# Side-chain swaps in a minibinder against ariadne-2

Target, probable protein ariadne-2 from Cyprinoidei (possibly a single domain): MSNDEKRYDGSETDIKFVKRCCDIDPYDDDPNVLRAELSCGHVTAPQTLTDYCRIQLEQGKPELICPKCKQQWSYIEVRKLAKLTPEEHQNFEENLAKNAARKMVDIKNVSILPSHLLSSHVLKVG

Starting binder, 65 residues: MLLDLVKKKLEERLGDSETEKTAKLFEYLTKQVDSFMEQVGNEDNEEFNNRIANTFVEVFMEKLQ

In silico complex, binder last:
């Protein structure tokens, strides 16, 4: 008799509730579970969206993208539809910032080193 | 502002050793911070802004080495 998994109860505002199966996780298929339509038109439950986005961020993705249609979801939408707890929200924002920062510091695309040092040389020191 | 805080923290780390290089780094950094803010939304929270600014600077400094 656990209520550990996040669910919609229908009182949430500005969410397009549906009863269709989840598009993200085929095992998220309980017909009695209320789900939501994302901006891309695909369907998710809040815990499934949370788990999927957590994995994407842990893999270094700087953007949250639908696995079915490849449209990007805004973080504002994800935070609302996934019903992120304050702890989840902090973790997600920190990972988004880290991933964005790592995207921006591809040294080859910034003139931090002289361009001749960026070319491939076989000989190395040490 | 997040961007101002990131620039301040980066300048503290780099010192005054090279102003032209620092300006080019700030220009690049501005684009990436602005892109992040567009995705996440503007949040008027000092603790959040400080943590995020530290994250940007730490990753950037890691890549410079």
């Amino acid at each position: 008799m656990s209520n550990d998994e996040k669910r919609y109860d229908g009182s949430e505002t500005d969410i397009k509730f549906v009863k269709r199966c989840c598009d993200i996780d085929p095992y998220d298929d309980d017909p009695n579970v209320l789900r939501a339509e994302l901006s891309c038109g695909h369907v998710t439950a809040p815990q499934t969206l949370t788990d999927y986005c957590r994995i994407q961020l842990e893999q270094g993705k700087p953007e949250l993208i639908c696995p079915k249609c490849k449209q990007q979801w805004s973080y504002i939408e994800v935070r609302k539809l996934a019903k992120l707890t304050p702890e989840e929200h902090q973790n997600f924002e920190e990972n988004l910032a880290k991933n964005a920062a790592r995207k921006m510091v591809d040294i080859k695309n910034v003139s931090i080193l002289p361009s001749h040092l960026l070319s491939s040389h076989v000989l190395k020191v040490g | 502002m997040l961007l101002d805080l990131v620039k301040k923290k980066l300048e503290e780390r780099l010192g005054d050793s090279e102003t032209e290089k620092t300006a080019k780094l700030f220009e690049y950094l501005t684009k990436q911070v602005d892109s992040f803010m567009e995705q996440v939304g503007n949040e008027d929270n000092e603790e959040f802004n400080n943590r995020i600014a530290n994250t940007f600077v730490e990753v950037f400094m890691e890549k410079l080495q």

The site centers on a helical stretch of the target, from Gln90 to Lys108, flanked by Tyr75 and the loop around Ile112. The binder meets it with helices 2 and 3. All structures and binding outcomes here are computational predictions, with no measurement behind them.

Each candidate is compared with the template, the best design so far. Swaps always refer to binder residues.

## Lys24Glu + Thr55Val

Lys24 in helix 2 has no persistent target contact, while Thr55 in helix 3 rests on target Ala97 and Lys98. The candidate ranks far better and becomes the template.

Glu24 also lacks a steady partner, Val55 keeps the same neighbors, and binder Gln39 gains a backbone hydrogen bond with target Tyr75. Replacing a hydroxyl with a methyl plausibly suits this nonpolar patch, though neither swap is tested alone.

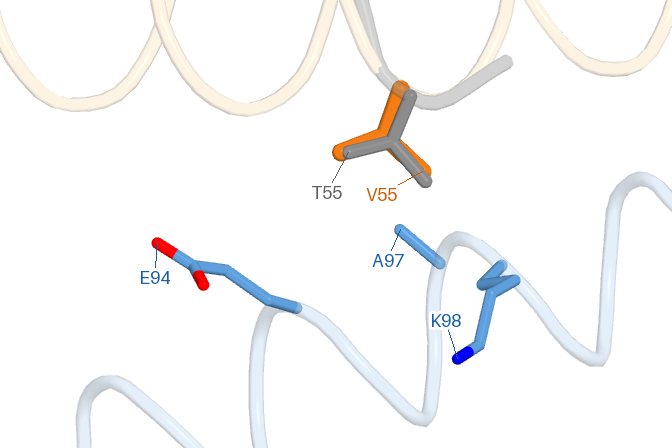
Thr55Val beside target Glu94, Ala97 and Lys98, with the old side chain gray, the new one orange and target residues blue. Dashes in these pictures mark polar contacts in a single prediction; the description keeps to bonds found in a majority of the models.

## Glu43Ser + Ile52Met

Loop residue Glu43 sits near the like charge of target Glu93, and Ile52 in helix 3 packs against target Glu94 and Ala97. The pair is predicted to be deleterious.

Ser43 finds no lasting partner, and Met52 touches target Glu93 and Glu94 but leaves Ala97. Binder Arg51 and Phe60 also lose packing, which may outweigh any relief from repulsion.

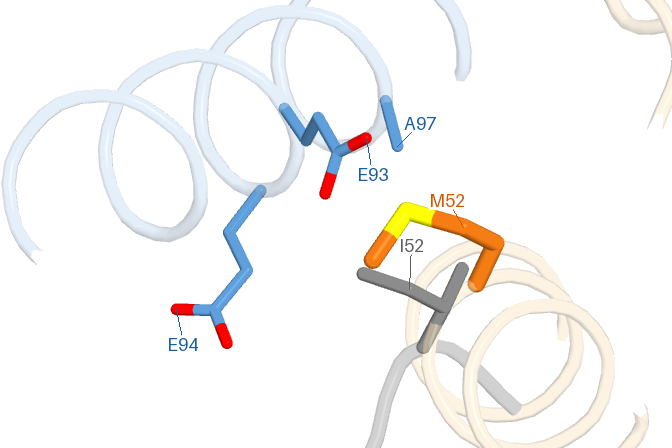
Ile52Met with target Glu93, Glu94 and Ala97.

## Tyr28Val + Arg51Ser

Tyr28 in helix 2 lies against target Met104 and Ile107. Arg51 in helix 3 packs on target Gln90 and Glu94, forming a salt bridge with the latter. This candidate ranks worse.

The binder shifts, Val28 retains only Met104, and Ser51 hydrogen-bonds to Glu94. Giving up a positive charge beside an acidic surface may contribute.

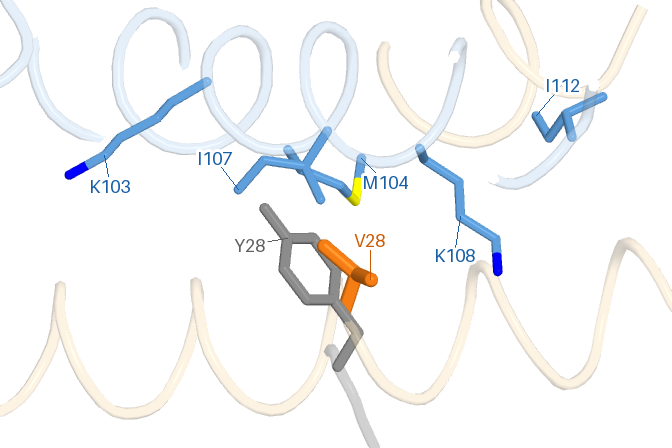
Tyr28Val near target Met104 and Ile107.

## Glu24Trp + Tyr28Leu + Phe36Lys

In helix 2, Glu24 has no steady partner, Tyr28 meets target Met104 and Ile107, and Phe36 covers target Leu96 and Ala97. The swaps are predicted to destabilize the complex severely.

No reliable binding arrangement emerges. Placing charged lysine on a hydrophobic patch is one plausible cause.

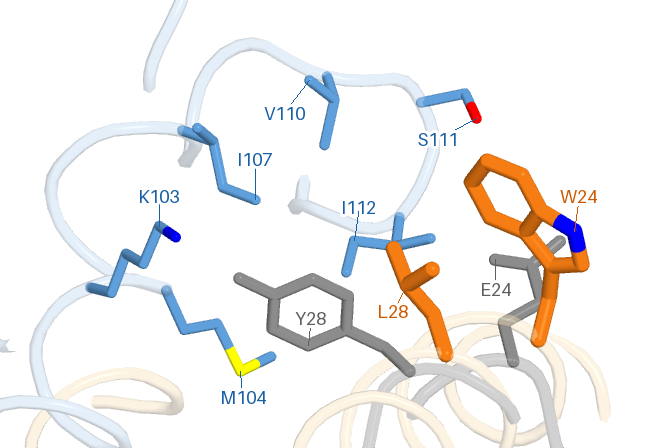
Tyr28Leu and Glu24Trp overlaid on the template's pose, near target Met104, Ile107 and Ile112.

## Tyr28Phe + Val59Ile

Tyr28 contacts target Met104 and Ile107, while Val59 in helix 3 sits against target Ala101 and Arg102. The candidate ranks far worse.

Phe28 loses Ile107, and Ile59 adds target Lys98 to its neighbors. These modest differences do not explain so large a drop.

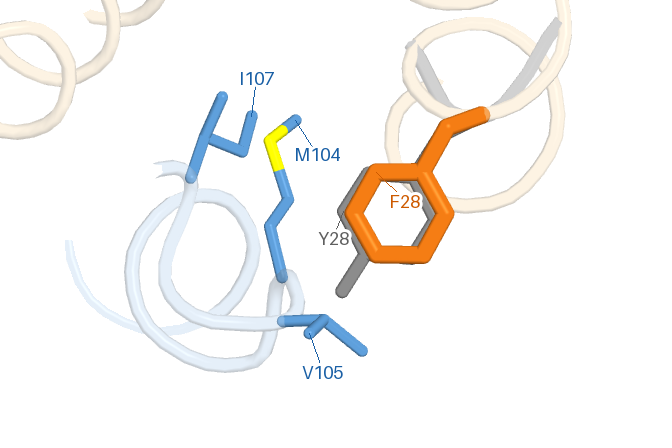
Tyr28Phe near target Met104, Val105 and Ile107, with the old binder overlaid on the new pose.

## Tyr28Ser + Leu29Ile

Tyr28 leans on target Met104 and Ile107, and neighboring Leu29 makes no consistent contact. The change is predicted to be beneficial, and both swaps enter the template.

Ser28 only grazes target Met104 and Val105, but Ile29 now packs on Met104. The binder repositions, bringing its Leu25 and Leu64 against target Ile107. The gain may come from this reseating, since shrinking position 28 brought no benefit in earlier combinations.

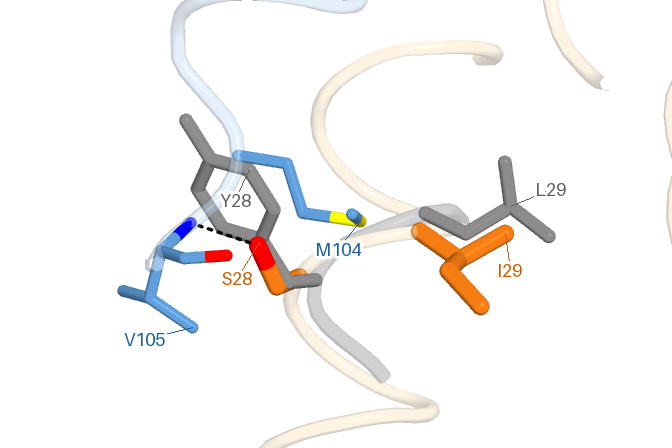
Tyr28Ser and Leu29Ile near target Met104 and Val105, with the old binder overlaid on the new pose.

## Leu25Asp + Phe36Asp + Val55Pro

Leu25 in helix 2 touches target Ile107, Phe36 covers target Leu96 and Ala97, and Val55 meets target Glu94, Ala97 and Lys98. The trio is predicted to be strongly deleterious.

The binder's placement becomes uncertain. Aspartates are costly to bury and proline disrupts helices, so any of these could be responsible.

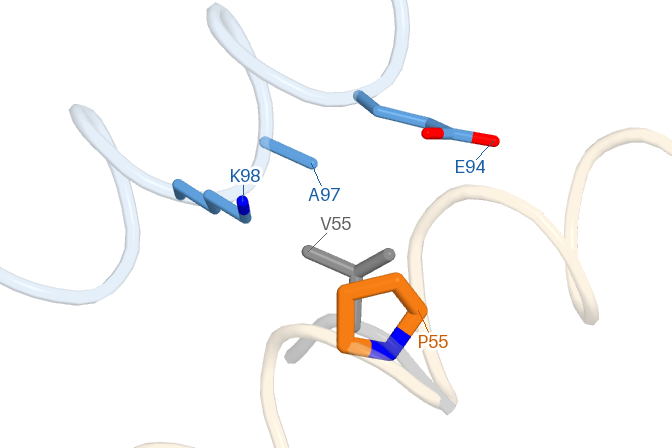
Val55Pro overlaid on the template's pose, beside target Glu94, Ala97 and Lys98.

## Phe48Trp + Arg51His

In helix 3, Phe48 rests on target Glu93, while Arg51 touches target Gln90 and forms salt bridges with Glu93 and Glu94. The predicted effect is neutral, so the template stays.

Trp48 packs against Gln90 and Glu93 and hydrogen-bonds to Glu93. His51 packs on and hydrogen-bonds to Glu94. These contacts may offset the lost salt bridges.

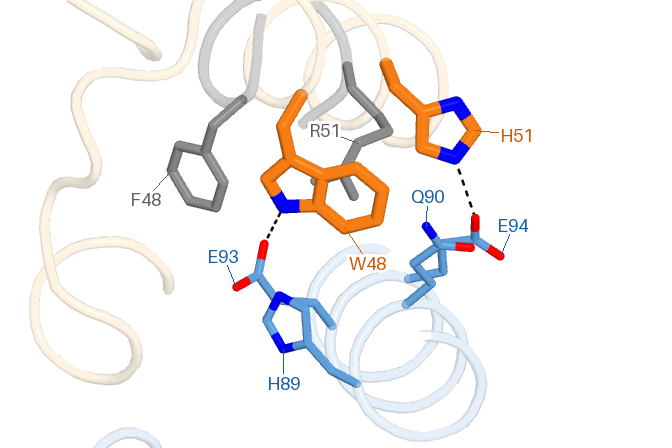
Phe48Trp and Arg51His with target Gln90, Glu93 and Glu94.

## Gln32Met + Gln39Asn + Lys63Ile

In helix 2, Gln32 lies against target Lys103 and Met104, and Gln39 hydrogen-bonds to the backbone of target Pro62. Lys63 in helix 3 touches target Met104 and hydrogen-bonds to its backbone. The candidate ranks better, and all three swaps carry forward.

In a shifted pose, Met32 covers target Ala100, Ala101 and Met104, while Ile63 reaches target Val105 and Leu113. Asn39 makes backbone-to-backbone hydrogen bonds with target Tyr75 and Ile76, and its side chain bonds to the Tyr75 backbone. Both nonpolar coverage and polar anchoring could contribute.

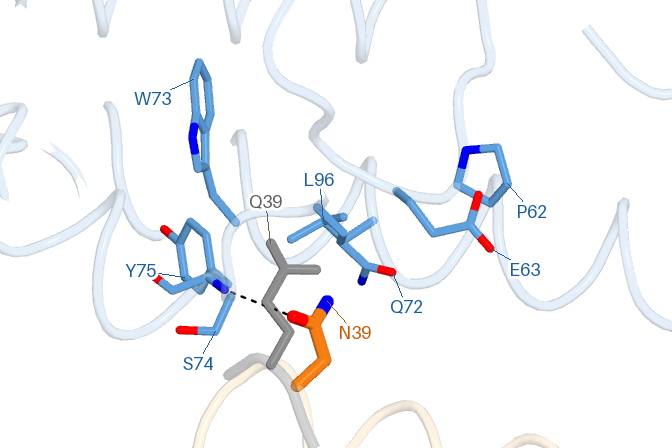
Gln39Asn near target Pro62, Ser74 and Tyr75.

## Phe48His + Ile52Glu + Phe60Lys

Along helix 3, Phe48 meets target Glu93, Ile52 meets target Glu93, Glu94 and Ala97, and Phe60 covers target Ala101, Met104 and Val105. Together the swaps are predicted to destabilize the complex greatly.

No dependable pose results. Glu52 would face acidic residues and Lys60 a nonpolar patch, both likely mismatches.

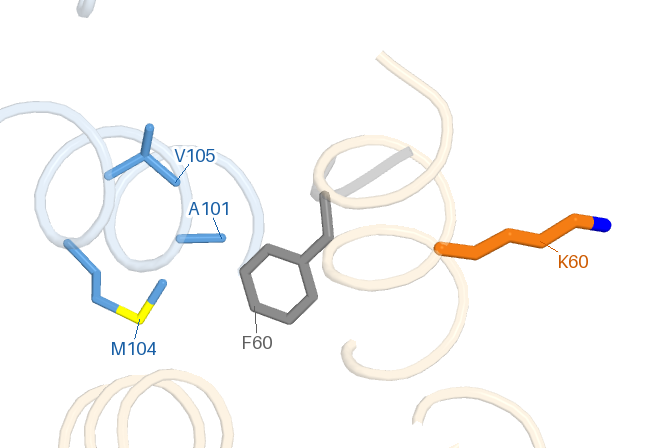
Phe60Lys overlaid on the template's pose, beside target Ala101, Met104 and Val105.

## Lys21Glu + Val40Met

In helix 2, Lys21 brushes the target loop from Ser111 to Pro114, and Val40 contacts target Tyr75. The ranking is essentially unchanged, and neither swap is kept.

Glu21 touches target Leu117, and Met40 adds target Glu93 and Leu96, but binder Asn39 loses its bond with target Ile76. The gains and loss may cancel.

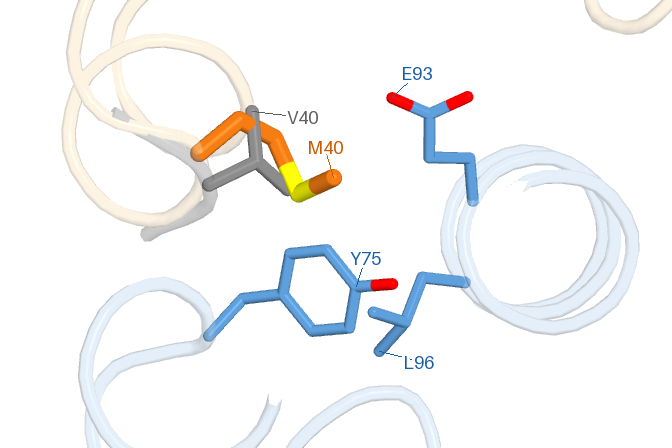
Val40Met with target Tyr75, Glu93 and Leu96.

## Asn39Arg + Arg51His

Asn39 hydrogen-bonds to the target backbone at Tyr75 and Ile76. Arg51 packs on target Gln90 and Glu94 and pairs with the charges of Glu93 and Glu94. This candidate ranks far worse.

Arg39 turns to target Pro62 and Glu63, while His51 makes only a hydrogen bond to Glu94. Because His51 appeared in a neutral pair earlier, the lost Asn39 anchor is the likelier cause, although the template differed then.

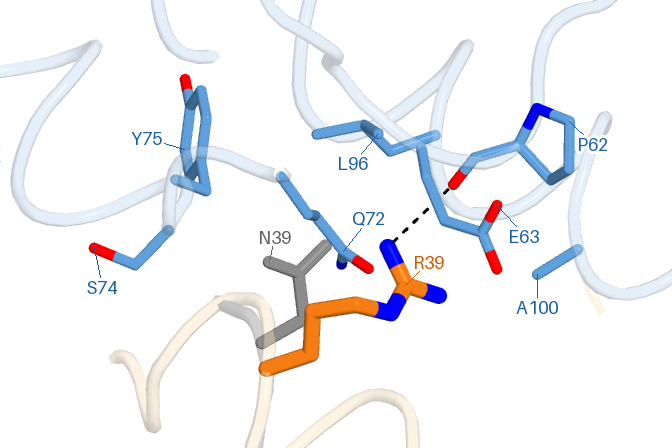
Asn39Arg near target Pro62, Glu63 and Tyr75.

## Lys21Asn + Phe36Tyr

Lys21 skims target Ser111 to Pro114, and Phe36 sits on target Leu96 and Ala97. The pair is predicted to be neutral, leaving the template in place.

Asn21 has no stable contact. Tyr36 preserves the ring's packing and hydrogen-bonds to the backbone of target Glu93, while binder Met32 and Ile52 lose some packing. This position appears to have room for a hydroxyl.

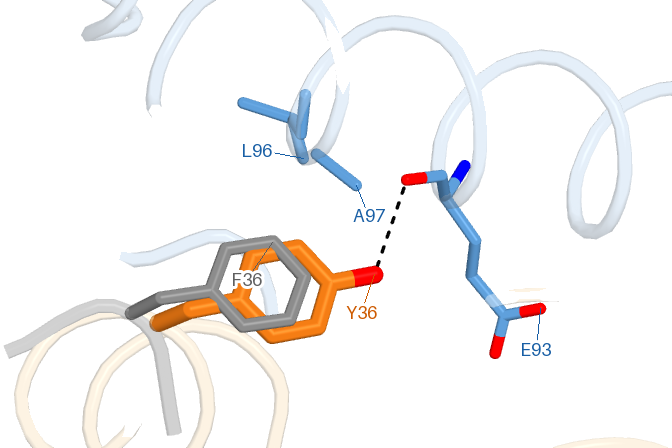
Phe36Tyr with target Glu93, Leu96 and Ala97.

## Met32Glu + Phe48Tyr

Met32 spans target Ala100, Ala101 and Met104, and Phe48 lies on target Glu93. The predicted effect is strongly deleterious.

Glu32 keeps Met104 and forms a salt bridge with target Lys103, but abandons both alanines. Tyr48 adds a hydrogen bond to Glu93, while binder Arg51 loses its salt bridge there and binder Ser28 and Ile52 lose packing. The new polar contacts apparently cannot repay these losses.

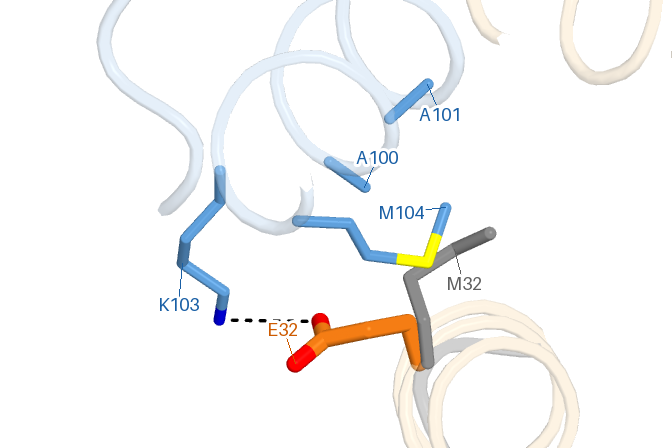
Met32Glu with target Ala100, Ala101, Lys103 and Met104.

## Phe36Leu + Glu43Leu

Phe36 covers target Leu96 and Ala97. Glu43, still near target Glu93, forms a salt bridge with target Arg79 in this template. The candidate ranks far worse.

Leu36 keeps the same neighbors, Leu43 makes only glancing contact, and binder Asn39 loses its backbone-to-backbone bond with target Tyr75. The missing salt bridge, the smaller side chain at 36, or both may be responsible.

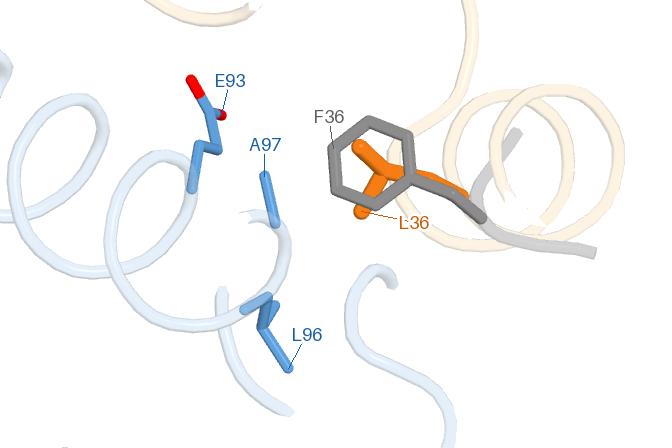
Phe36Leu beside target Glu93, Leu96 and Ala97.

## Phe36Val + Arg51Glu + Phe56Gln

Phe36 packs against target Leu96 and Ala97, Arg51 pairs with target Glu93 and Glu94, and Phe56 in helix 3 covers target Ala97 and Ala101. Marked destabilization of the complex is predicted.

The binder has no well-defined placement. Removing the rings probably leaves the alanines poorly covered, and Glu51 would face like charges.

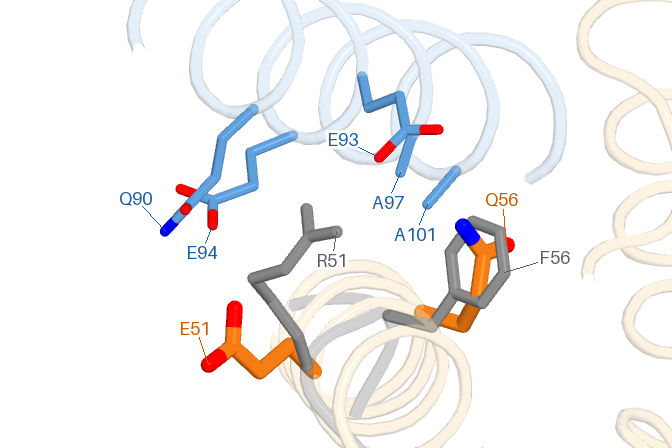
Arg51Glu and Phe56Gln overlaid on the template's pose, near target Glu93, Glu94, Ala97 and Ala101.

## Lys21Met + Asn39Trp + Arg51Leu

Lys21 lightly touches target Ser111 to Pro114, Asn39 bonds to target Tyr75 and Ile76, and Arg51 bridges to target Glu93 and Glu94. The candidate ranks far below the template.

No trustworthy pose is found. Bulky Trp39 may not fit against the target backbone, and Leu51 cannot form salt bridges.

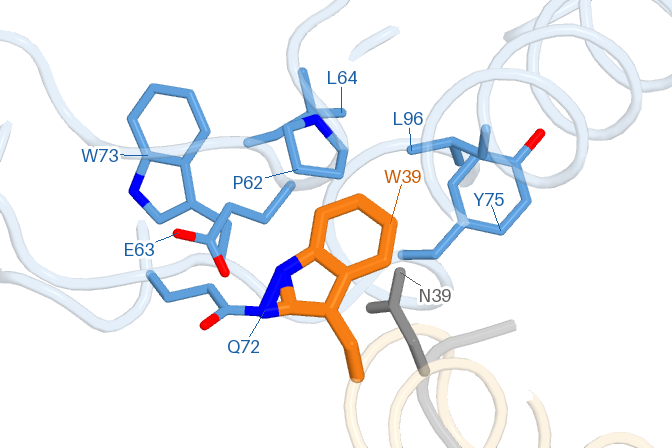
Asn39Trp near target Pro62, Trp73 and Tyr75.

## Ile52Leu + Phe56Gln + Phe60Gly

Ile52 contacts target Glu93, Glu94 and Ala97, while Phe56 and Phe60 together cover target Ala97, Ala101, Met104 and Val105. These swaps are predicted to be highly deleterious.

The binding geometry is left unresolved. Losing the rings likely strips much of helix 3's nonpolar face, and glycine may weaken the helix itself.

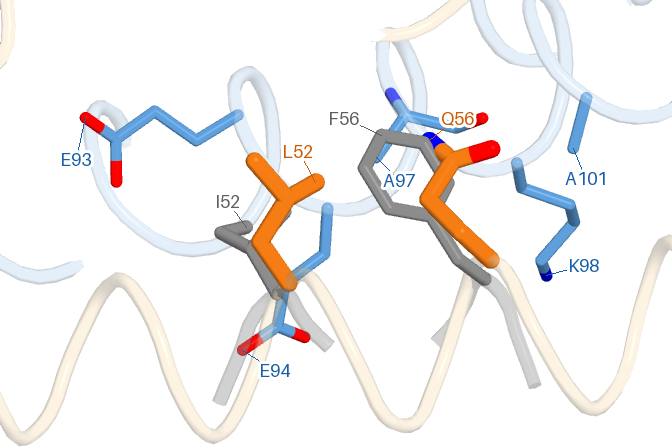
Ile52Leu and Phe56Gln overlaid on the template's pose, near target Glu94, Ala97 and Ala101.

## Glu24Gln + Arg51Lys + Phe60His

Glu24 grazes target Ile112, Arg51 pairs with target Glu93 and Glu94, and Phe60 rests on target Ala101, Met104 and Val105. This candidate ranks far worse.

It yields no convincing pose. Lys51 preserves the charge, so polar His60 on a hydrophobic patch is a reasonable suspect, though it is not tested alone.

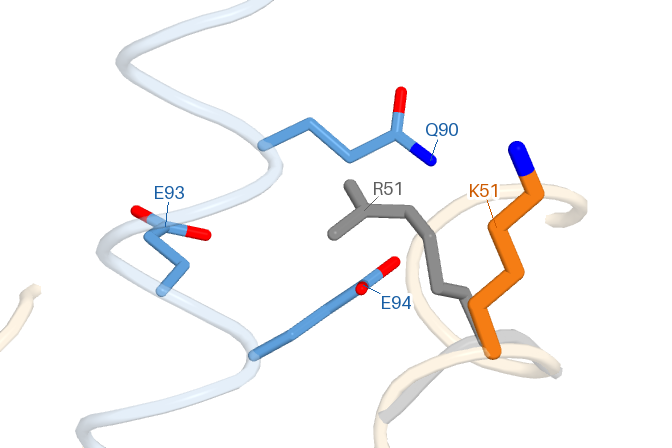
Arg51Lys with target Gln90, Glu93 and Glu94.

## What this target wants from a binder

The best design overall: MLLDLVKKKLEERLGDSETEKTAELFESITKMVDSFMENVGNEDNEEFNNRIANVFVEVFMEILQ

It carries Lys24Glu + Tyr28Ser + Leu29Ile + Gln32Met + Gln39Asn + Thr55Val + Lys63Ile, ranks far better than the start, and has a confidently predicted interface.

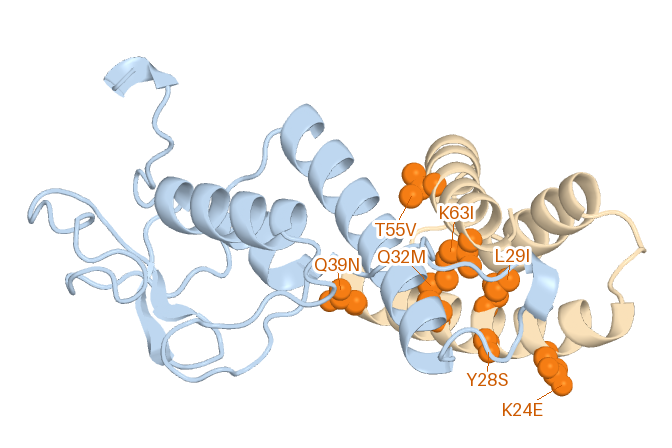
The final complex, with the target pale blue, the binder pale orange and side chains that differ from the start as orange spheres.

The predictions favor a continuous nonpolar face against target Leu96, Ala97, Ala100, Ala101, Met104 and Val105. On the binder, that means an aromatic ring at 36, phenylalanines at 56 and 60, methionine at 32, and branched hydrophobic residues at 29, 52, 55 and 59. Small Ser28 fits alongside Ile29, while binder Leu25, Ile63 and Leu64 extend the face toward target Ile112 and Leu113.

At the polar end, they favor compact Asn39 against the backbone of target Tyr75 and Ile76, Glu43 opposite target Arg79, and Arg51 beside target Glu93 and Glu94, with an aromatic residue at 48. Binder position 21 appears comparatively tolerant.

The predictions disfavor charged or strongly polar residues in the nonpolar face, smaller replacements for its rings, bulky residues at 39, acids facing target Glu93 and Glu94, and proline or glycine within helix 3. Because every candidate combines swaps, each preference for a single position remains an inference.